# Fitting a nanobody to a Hymenobacter PsbP C-terminal domain-containing protein

The surface this nanobody covers is a stretch of beta strands bordered by helices and loops, mixing nonpolar, polar and charged side chains. It belongs to our target, a PsbP C-terminal domain-containing protein from Hymenobacter.

Target sequence: MRYLLRFLILLFLTLPAAAQKYNTALGTAPAGFRWQALPDIKAAMPLPEGWYYKADGQKGATTYFLTRDEIGESGEFQTGASLNVVRKVKAKTGRQAADYAELLMLRTGFGPGQQQLDKTSSVDGPFYKRAVRYREAPSEAEPRVVYQMALANAKTDTLYLLTFESPEKDWAEAWKLGEVMLRELVLDARL

Starting binder: EVQLVESGGGVVQPGGSLRLSCAASGFTFSFFVNAWYRQAAGIERELIASIFGGGAIDYVDSVKGRFTISRDNSENTMYLQMNSLRAEDTGLYYCARWEIPRSSRRYWGQGTLVTVSS

In silico complex, binder last:
């Protein structure tokens, strides 16, 4: 009974395998958010009010940060999202985007001090989608929860690697915002 | 522990050349990007060149044709050959490395200063 209720609560709090939004008008941002443009990839993600945005580099940025705490110059933060965009994945890795995403996600959550909590996979329009949530408790650091999502577009050979993370003690509150950010992310599938 | 150490910075005349090195240690097997950044006074760090595990290389437009990123066969040392240097290339040059799945876990060197002046 207790495991079943906890399992159902966890599944209820996770983003369902809903269609990835792409090539759509933004409309009004969710309450408590504003739209943050990700201009180099013609995408947008909801940014919670009071959160920080940073793109890595000035032009051609391939990493985006949307975080509760201000990002240091070295990219460190406690709670928030990061999005890496890898174009020409075959040329960069020797594998097409969907194949690379599969290999990467098979290993996710199994490192030292890590415990995989759940995973999902789906095909969503042009996107192959995989997500893994895992707990990370290194021996001398505060435990964290990490939600990692790979979206691979086989037609464009583009891989979107999105991570939302926080200290474990903060996860329940942080994920309320993080799951909206990930669910409402709007991509351009032609890029 | 992952560590990166830059070297090769210095003072050079416009039109001159420098070669920067970045020694890497403590990395585990994973997909990585190796990169060079630069930071002029009062400006955020900017990515200028990157090299991926499969050997693919990207440059920003301002350095294309002038700068060349490379690495040795062991992949423990990365280089930036900088030719036709200009005054606007002056700044701190950092090497960086990160695992693509966790861009929040970037590893940085301490930086090496490049000054282009007559």
């Amino acid at each position: 009974m207790r495991y079943l209720l906890r399992f159902l609560i966890l599944l209820f709090l996770t983003l369902p395998a809903a269609a990835q939004k792409y090539n759509t008008a933004l409309g009004t941002a969710p309450a408590g958010f504003r739209w943050q443009a990700l201009p180099d990839i013609k995408a947008a993600m909801p940014l919670p009010e009071g959160w920080y945005y940073k793109a890595d580099g000035q032009k051609g940025a391939t990493t985006y940060f949307l975080t509760r705490d201000e990002i240091g110059e070295s990219g460190e933060f406690q709670t928030g999202a990061s999005l890496n965009v890898v174009r020409k994945v075959k040329a960069k890795t020797g594998r097409q985007a969907a194949d690379y995403a599969e290999l990467l996600m098979l290993r996710t959550g199994f490192g030292p001090g890590q415990q995989q909590l759940d995973k999902t996979s789906s095909v969503d329009g042009p996107f192959y989608k995989r997500a893994v949530r895992y707990r990370e408790a290194p021996s001398e650091a505060e435990p964290r929860v990490v939600y990692q999502m790979a979206l691979a577009n086989a037609k464009t050979d583009t891989l979107y690697l999105l991570t939302f993370e926080s200290p474990e003690k903060d996860w329940a509150e942080a994920w309320k915002l993080g799951e909206v950010m990930l669910r409402e992310l709007v991509l351009d599938a032609r890029l | 522990e992952v560590q990166l150490v830059e070297s090769g910075g210095g003072v050079v005349q416009p039109g001159g050349s420098l070669r920067l090195s970045c020694a890497a240690s403590g990395f585990t097997f994973s997909f990585f990007v190796n990169a060079w950044y630069r930071q002029a006074a009062g400006i955020e760090r900017e990515l200028i060149a990157s090299i991926f595990g499969g050997g693919a290389i990207d440059y920003v437009d301002s350095v294309k044709g002038r700068f060349t990123i490379s690495r040795d066969n062991s992949e423990n040392t990365m280089y930036l050959q900088m030719n036709s240097l200009r005054a606007e290339d002056t700044g701190l040059y950092y090497c960086a490395r990160w695992e693509i799945p966790r861009s929040s876990r970037r590893y940085w060197g301490q930086g090496t200063l490049v000054t282009v002046s007559s």

All structures and outcomes here are computed predictions, untested by experiment. Numbering runs sequentially along each chain and follows no antibody scheme. Each step changes the reference, the best design so far, in its binding loops (CDR1, CDR2 and CDR3).

## Step 1: F52R+P101V

Problem: In CDR2, F52 rests on target K92. In CDR3, P101 touches target L104 and makes backbone hydrogen bonds to target Q148 and T163. Any predicted binding benefit from F52R+P101V?

Solution: None, the pair is a predicted liability. No reliable pose emerges, but arginine beside target K92 may bring charge repulsion.

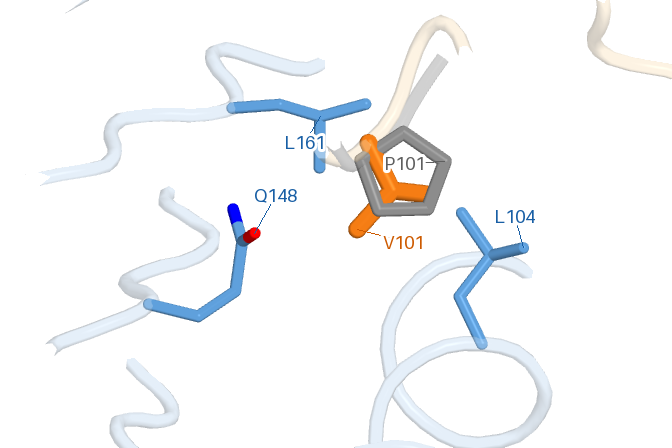
P101V near target L104, Q148 and L161, with the old side chain gray, the new one orange and target residues blue. These views use one predicted model apiece and draw its polar contacts as dashes; the text goes by what most predictions agree on, which may be fewer bonds.

## Step 2: G55S+S103G

Problem: CDR2's G55 grazes target K92, and CDR3's S103 skims target T63, F65, S82 and N84. With G55S+S103G, would the modelled binder hold on more firmly?

Solution: No, less firmly, by prediction. Its placement is uncertain, so contacts offer no explanation.

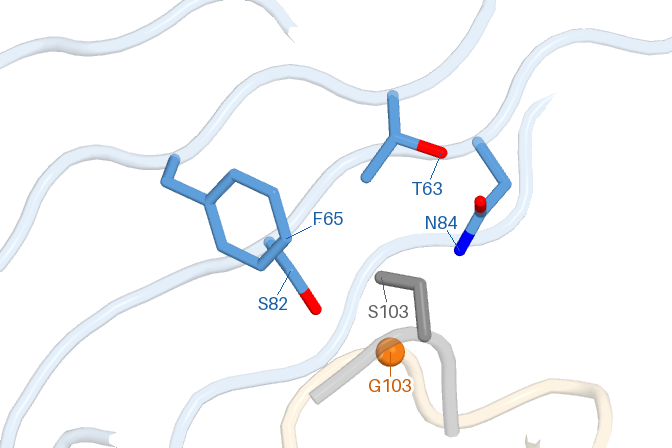
S103G beside target T63, F65, S82 and N84.

## Step 3: F52D+I100L

Problem: Binder F52 lies against target K92. CDR3's I100 touches target L161, and its backbone hydrogen-bonds to target N84. Should F52D+I100L bind weaker than the reference, or stronger?

Solution: Weaker is the prediction, with no dependable pose. Aspartate could pair with lysine, but that may not repay the loss of an aromatic ring.

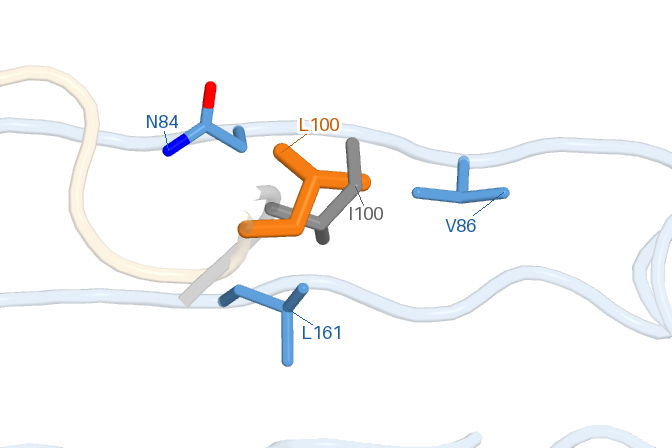
I100L among target N84, V86 and L161.

## Step 4: F31L+G54A+P101F

Problem: CDR1's F31 leans on target Y100, and CDR2's G54 brushes target K92. Binder P101 meets target L104, its backbone bonded to target Q148 and T163. Any predicted benefit from F31L+G54A+P101F?

Solution: Yes, a predicted benefit, and this becomes the reference. Binder F101 keeps those backbone bonds and nestles among target L104, M105, Q148, M149, A150 and L161. Binder L31 touches target V86, T93 and Y100, adding a backbone hydrogen bond to the last, while binder A54 reaches target K92. Fuller packing probably outweighs the contacts lost from binder Y37 to target D56 and from binder D58 to target K92.

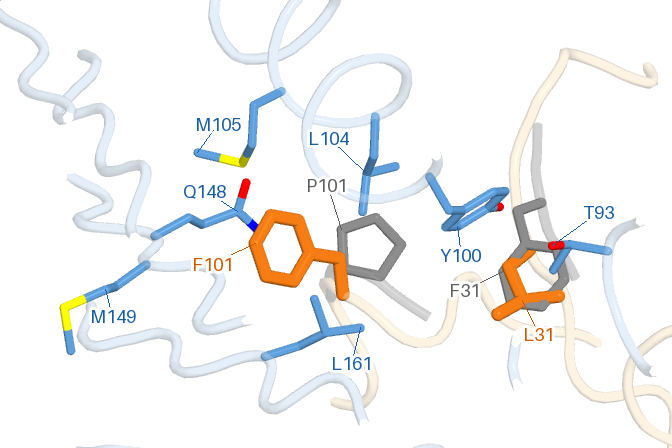
P101F+F31L with target residues including Y100, L104, M105 and L161.

## Step 5: A54G+F101P+S104R

Problem: Binder A54 touches target K92, and binder F101 fills the pocket around target M105 and L161. CDR3's S104 contacts target F77 and hydrogen-bonds to target E165. Would A54G+F101P+S104R give a firmer modelled hold?

Solution: No, a far looser one is expected, and the pose is unresolved. Proline presumably surrenders the pocket packing, while arginine may crowd the serine's site.

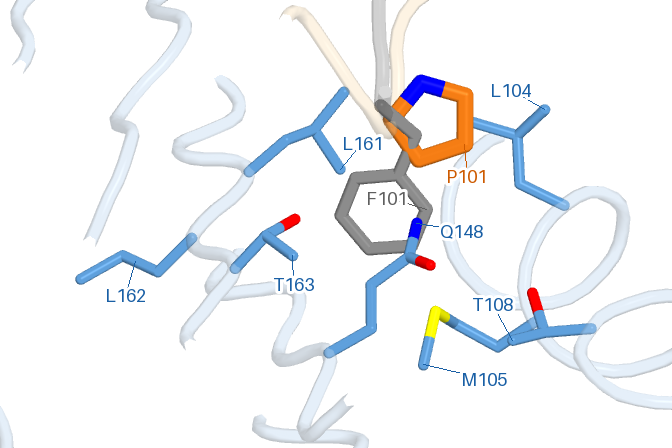
F101P with target residues including L104, M105, Q148 and L161.

## Step 6: F101W+R106W

Problem: Binder F101 occupies that same pocket, and CDR3's R106 forms a salt bridge with target D56. Would F101W+R106W be expected to bind weaker or stronger?

Solution: Weaker, by prediction, and without a trustworthy pose. Tryptophan may overfill the pocket, or losing the positive charge at 106 may hurt.

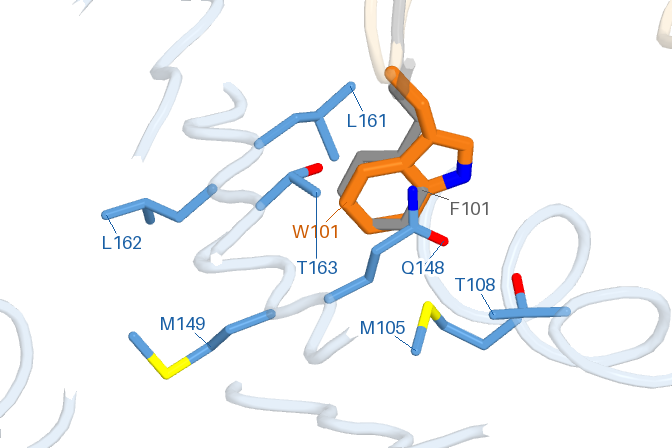
F101W with target residues including M105, T108, Q148 and L161.

## Step 7: I100L+S103P

Problem: Binder I100 packs against target N84 and L161. Its backbone hydrogen-bonds to that asparagine, as does binder S103. Any predicted benefit from I100L+S103P?

Solution: Yes, predicted binding improves, and both changes carry forward. Binder L100 keeps the backbone bond and touches target Y100, L104 and L161, while binder P103 settles onto target T63, F65 and S82. Binder F101 loses its backbone bond to target Q148, but broader packing and a stiffer loop plausibly compensate. I100L also appears in the unsuccessful step 3, so its company seems to matter.

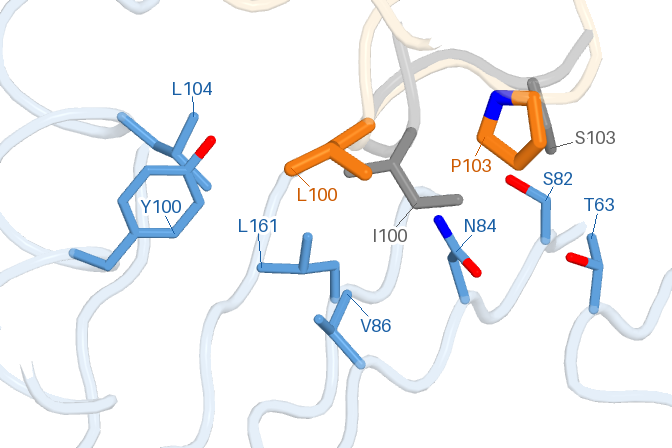
I100L+S103P with target residues including T63, S82, N84 and Y100.

## Step 8: R102E+R106Y

Problem: CDR3's R102 forms salt bridges with target E136 and E165 and a hydrogen bond with target Y134, close to target R144. Binder R106 pairs with target D56. With R102E+R106Y, would the modelled binder grip more firmly?

Solution: No, the computed grip is far weaker, and no clear pose forms. Glutamate facing the target's glutamates is a likely source of repulsion, though R106Y may contribute.

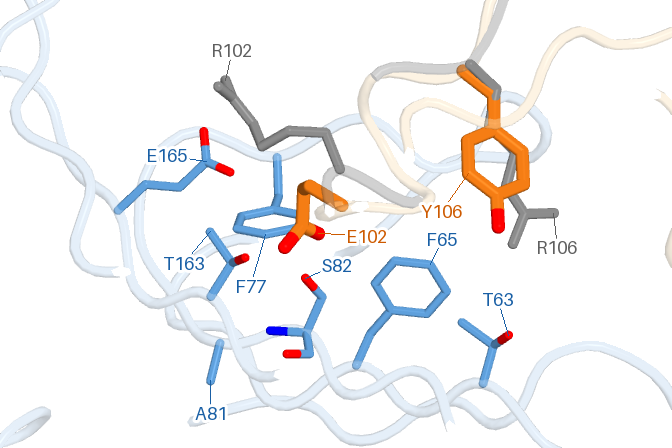
R102E+R106Y laid onto the earlier design's pose, near target F65, F77, T163 and E165.

## Step 9: P103S+S104L

Problem: Binder P103 sits on target T63, F65 and S82. Binder S104 touches target F77 and hydrogen-bonds to target E165. Should P103S+S104L bind weaker or stronger?

Solution: Weaker, the prediction says. The new serine only skims the strands, the leucine contacts target F65 and G75, and binder R106 loses its salt bridge. Giving up proline's packing and adding bulk next door may unsettle the loop.

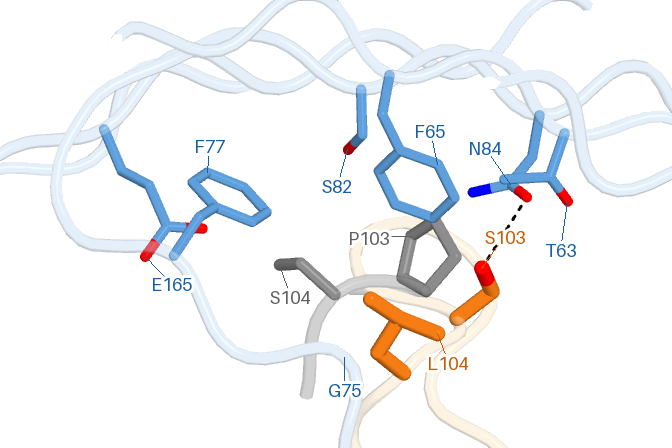
P103S+S104L with target residues including T63, F65, G75 and F77.

## Step 10: L31W+F101N

Problem: Binder L31 touches target Y100 and L104, and binder F101 sits in the pocket by target M105 and L161. Any predicted benefit from L31W+F101N?

Solution: No benefit and no harm are predicted, so the reference stays. Binder W31 spreads over target Y100, L103, L104 and R107. Binder N101 packs less widely but hydrogen-bonds to target T108 and Q148. Those bonds, or the tryptophan's reach, may offset the missing phenyl ring.

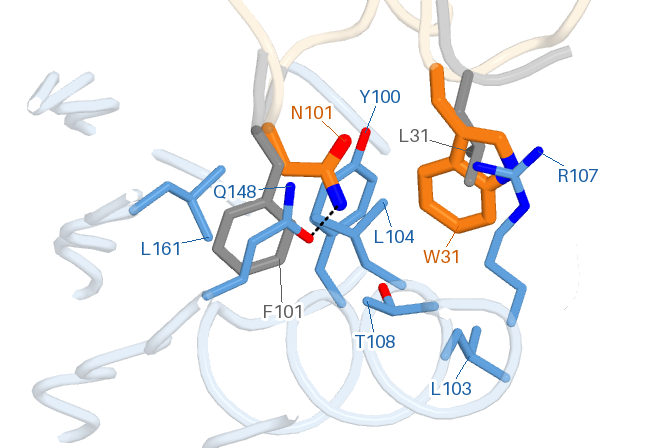
L31W+F101N with target residues including Y100, R107, T108 and Q148.

## Step 11: F29V+F32Y

Problem: In CDR1, F29 just grazes target R107, and F32 has no lasting target contact. Would F29V+F32Y make the modelled hold firmer?

Solution: Yes, firmer by prediction, and this is the new reference. Neither new residue touches the target steadily, and binder S104 loses its hydrogen bond to target E165. The contacts do not explain the gain.

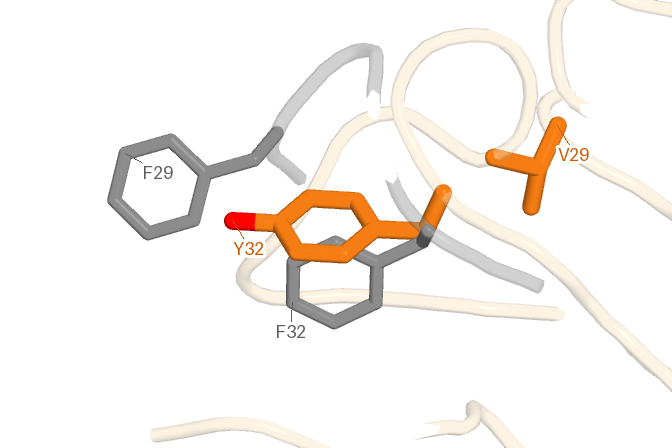
F29V+F32Y with the old binder laid onto the new pose and no target residue close enough to draw.

## Step 12: L100I+S104T

Problem: Binder L100 rests on target Y100, with a backbone bond to target N84. Binder S104 touches target F77. Is L100I+S104T expected to bind weaker or stronger?

Solution: Far weaker, as computed. Yet those contacts persist, with isoleucine adding target L161 and threonine adding target F65 and G75, so contacts alone do not explain it. Both new side chains branch next to the backbone, which might strain the loop.

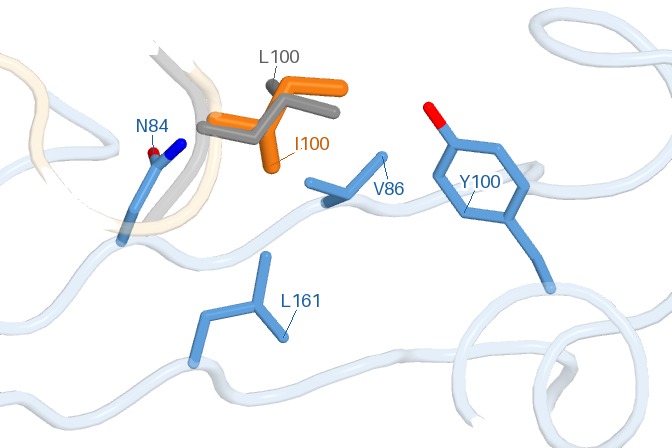
L100I among target N84, V86, Y100 and L161.

## Step 13: N34M+S104G

Problem: CDR1's N34 makes no consistent target contact, while binder S104 lies against target F77. Any predicted benefit from N34M+S104G?

Solution: Neither benefit nor harm is predicted, and the reference stands. Methionine finds no steady partner, and glycine lightly brushes target F65 and the target loop from S74 to F77. The serine side chain appears dispensable.

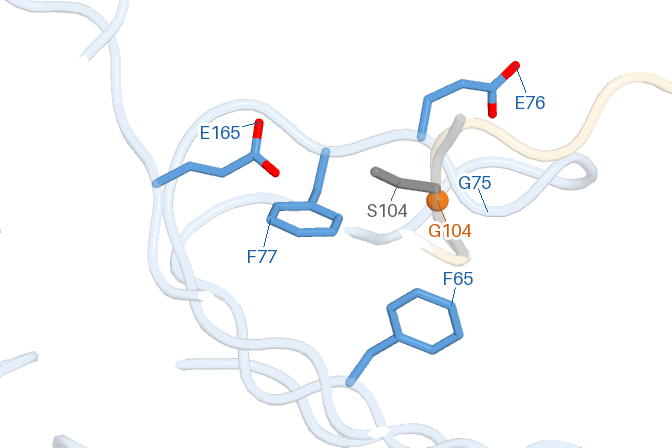
S104G near target F65, G75, E76, F77 and E165.

## Step 14: P103S+S104G+R106K

Problem: Binder P103 covers target T63, F65 and S82, binder S104 meets target F77, and binder R106 pairs with target D56. With P103S+S104G+R106K, would the modelled binder hold more firmly?

Solution: No, far less firmly, by prediction. Of proline's partners, serine keeps only target F65, while glycine and lysine make glancing contacts. Since step 13 tolerates S104G, the lost proline or salt bridge seems likelier to blame, though serine and glycine together may leave the loop too flexible.

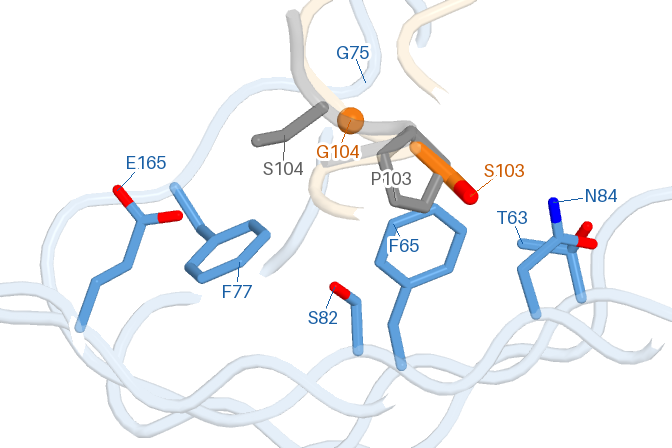
P103S+S104G with target residues including T63, F65, F77 and S82.

## Step 15: F52G+R102Y

Problem: Binder F52 presses on target V86 and K92. Binder R102 bonds with target Y134, E136 and E165 and lies along target V146 and T163. Should F52G+R102Y bind weaker or stronger?

Solution: Far weaker is the prediction, with no settled pose. Removing aromatic packing and salt bridges together probably costs both loops their footing.

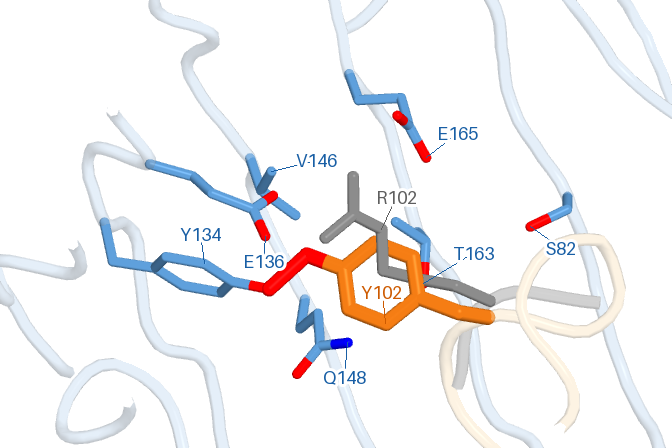
R102Y with target residues including Y134, E136, V146 and E165.

## Step 16: G55E+R105K

Problem: Binder G55 has no stable target contact. CDR3's R105 forms salt bridges with target E136 and E165 but sits near the positive target R144. Any predicted benefit from G55E+R105K?

Solution: Yes, a predicted benefit, and both changes are kept. Neither new residue contacts the target steadily, but the pose shifts. Binder L31 gains a backbone bond to target Y100 and contact with target L103, and binder Y32 reaches target L104. Binder D58 and R106 lose their salt bridges. Less repulsion from target R144 and closer CDR1 packing may account for the gain.

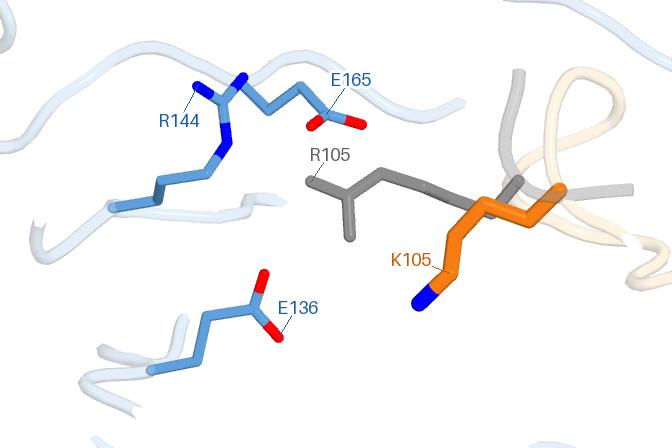
R105K near target E136, R144 and E165.

## What this target wants from a binder

The best design comes from step 16 and carries F29V+F31L+F32Y+G54A+G55E+I100L+P101F+S103P+R105K. It is predicted to bind far better than the start, with moderate confidence in its interface.

Final binder: EVQLVESGGGVVQPGGSLRLSCAASGFTVSLYVNAWYRQAAGIERELIASIFGAEAIDYVDSVKGRFTISRDNSENTMYLQMNSLRAEDTGLYYCARWELFRPSKRYWGQGTLVTVSS

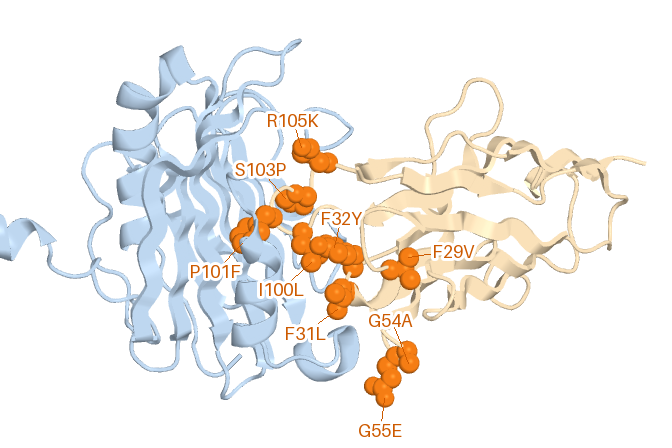
The final complex, with the target pale blue, the binder pale orange and side chains that differ from the start as orange spheres.

The predictions favor an interface centered on CDR3, although every change comes with others, so individual preferences are inferences. They favor leucine at binder 100 against the target helix, and phenylalanine at 101 in the pocket by target M105 and L161, where asparagine is tolerated alongside L31W. They favor arginine at binder 102 facing target E136 and E165, proline at 103 on the strands, and a small serine or glycine at 104. In the other loops, nonpolar binder L31 and aromatic Y32 meet the helix, while binder F52 covers target V86 and K92.

The predictions argue against removing the ring at binder 52, replacing binder R102 or P103, or enlarging binder 104. Every variant replacing binder R106 also fares worse, although its salt bridge is absent from the final pose. Overall, they seem to favor a well-seated CDR3 over simply adding contacts or salt bridges.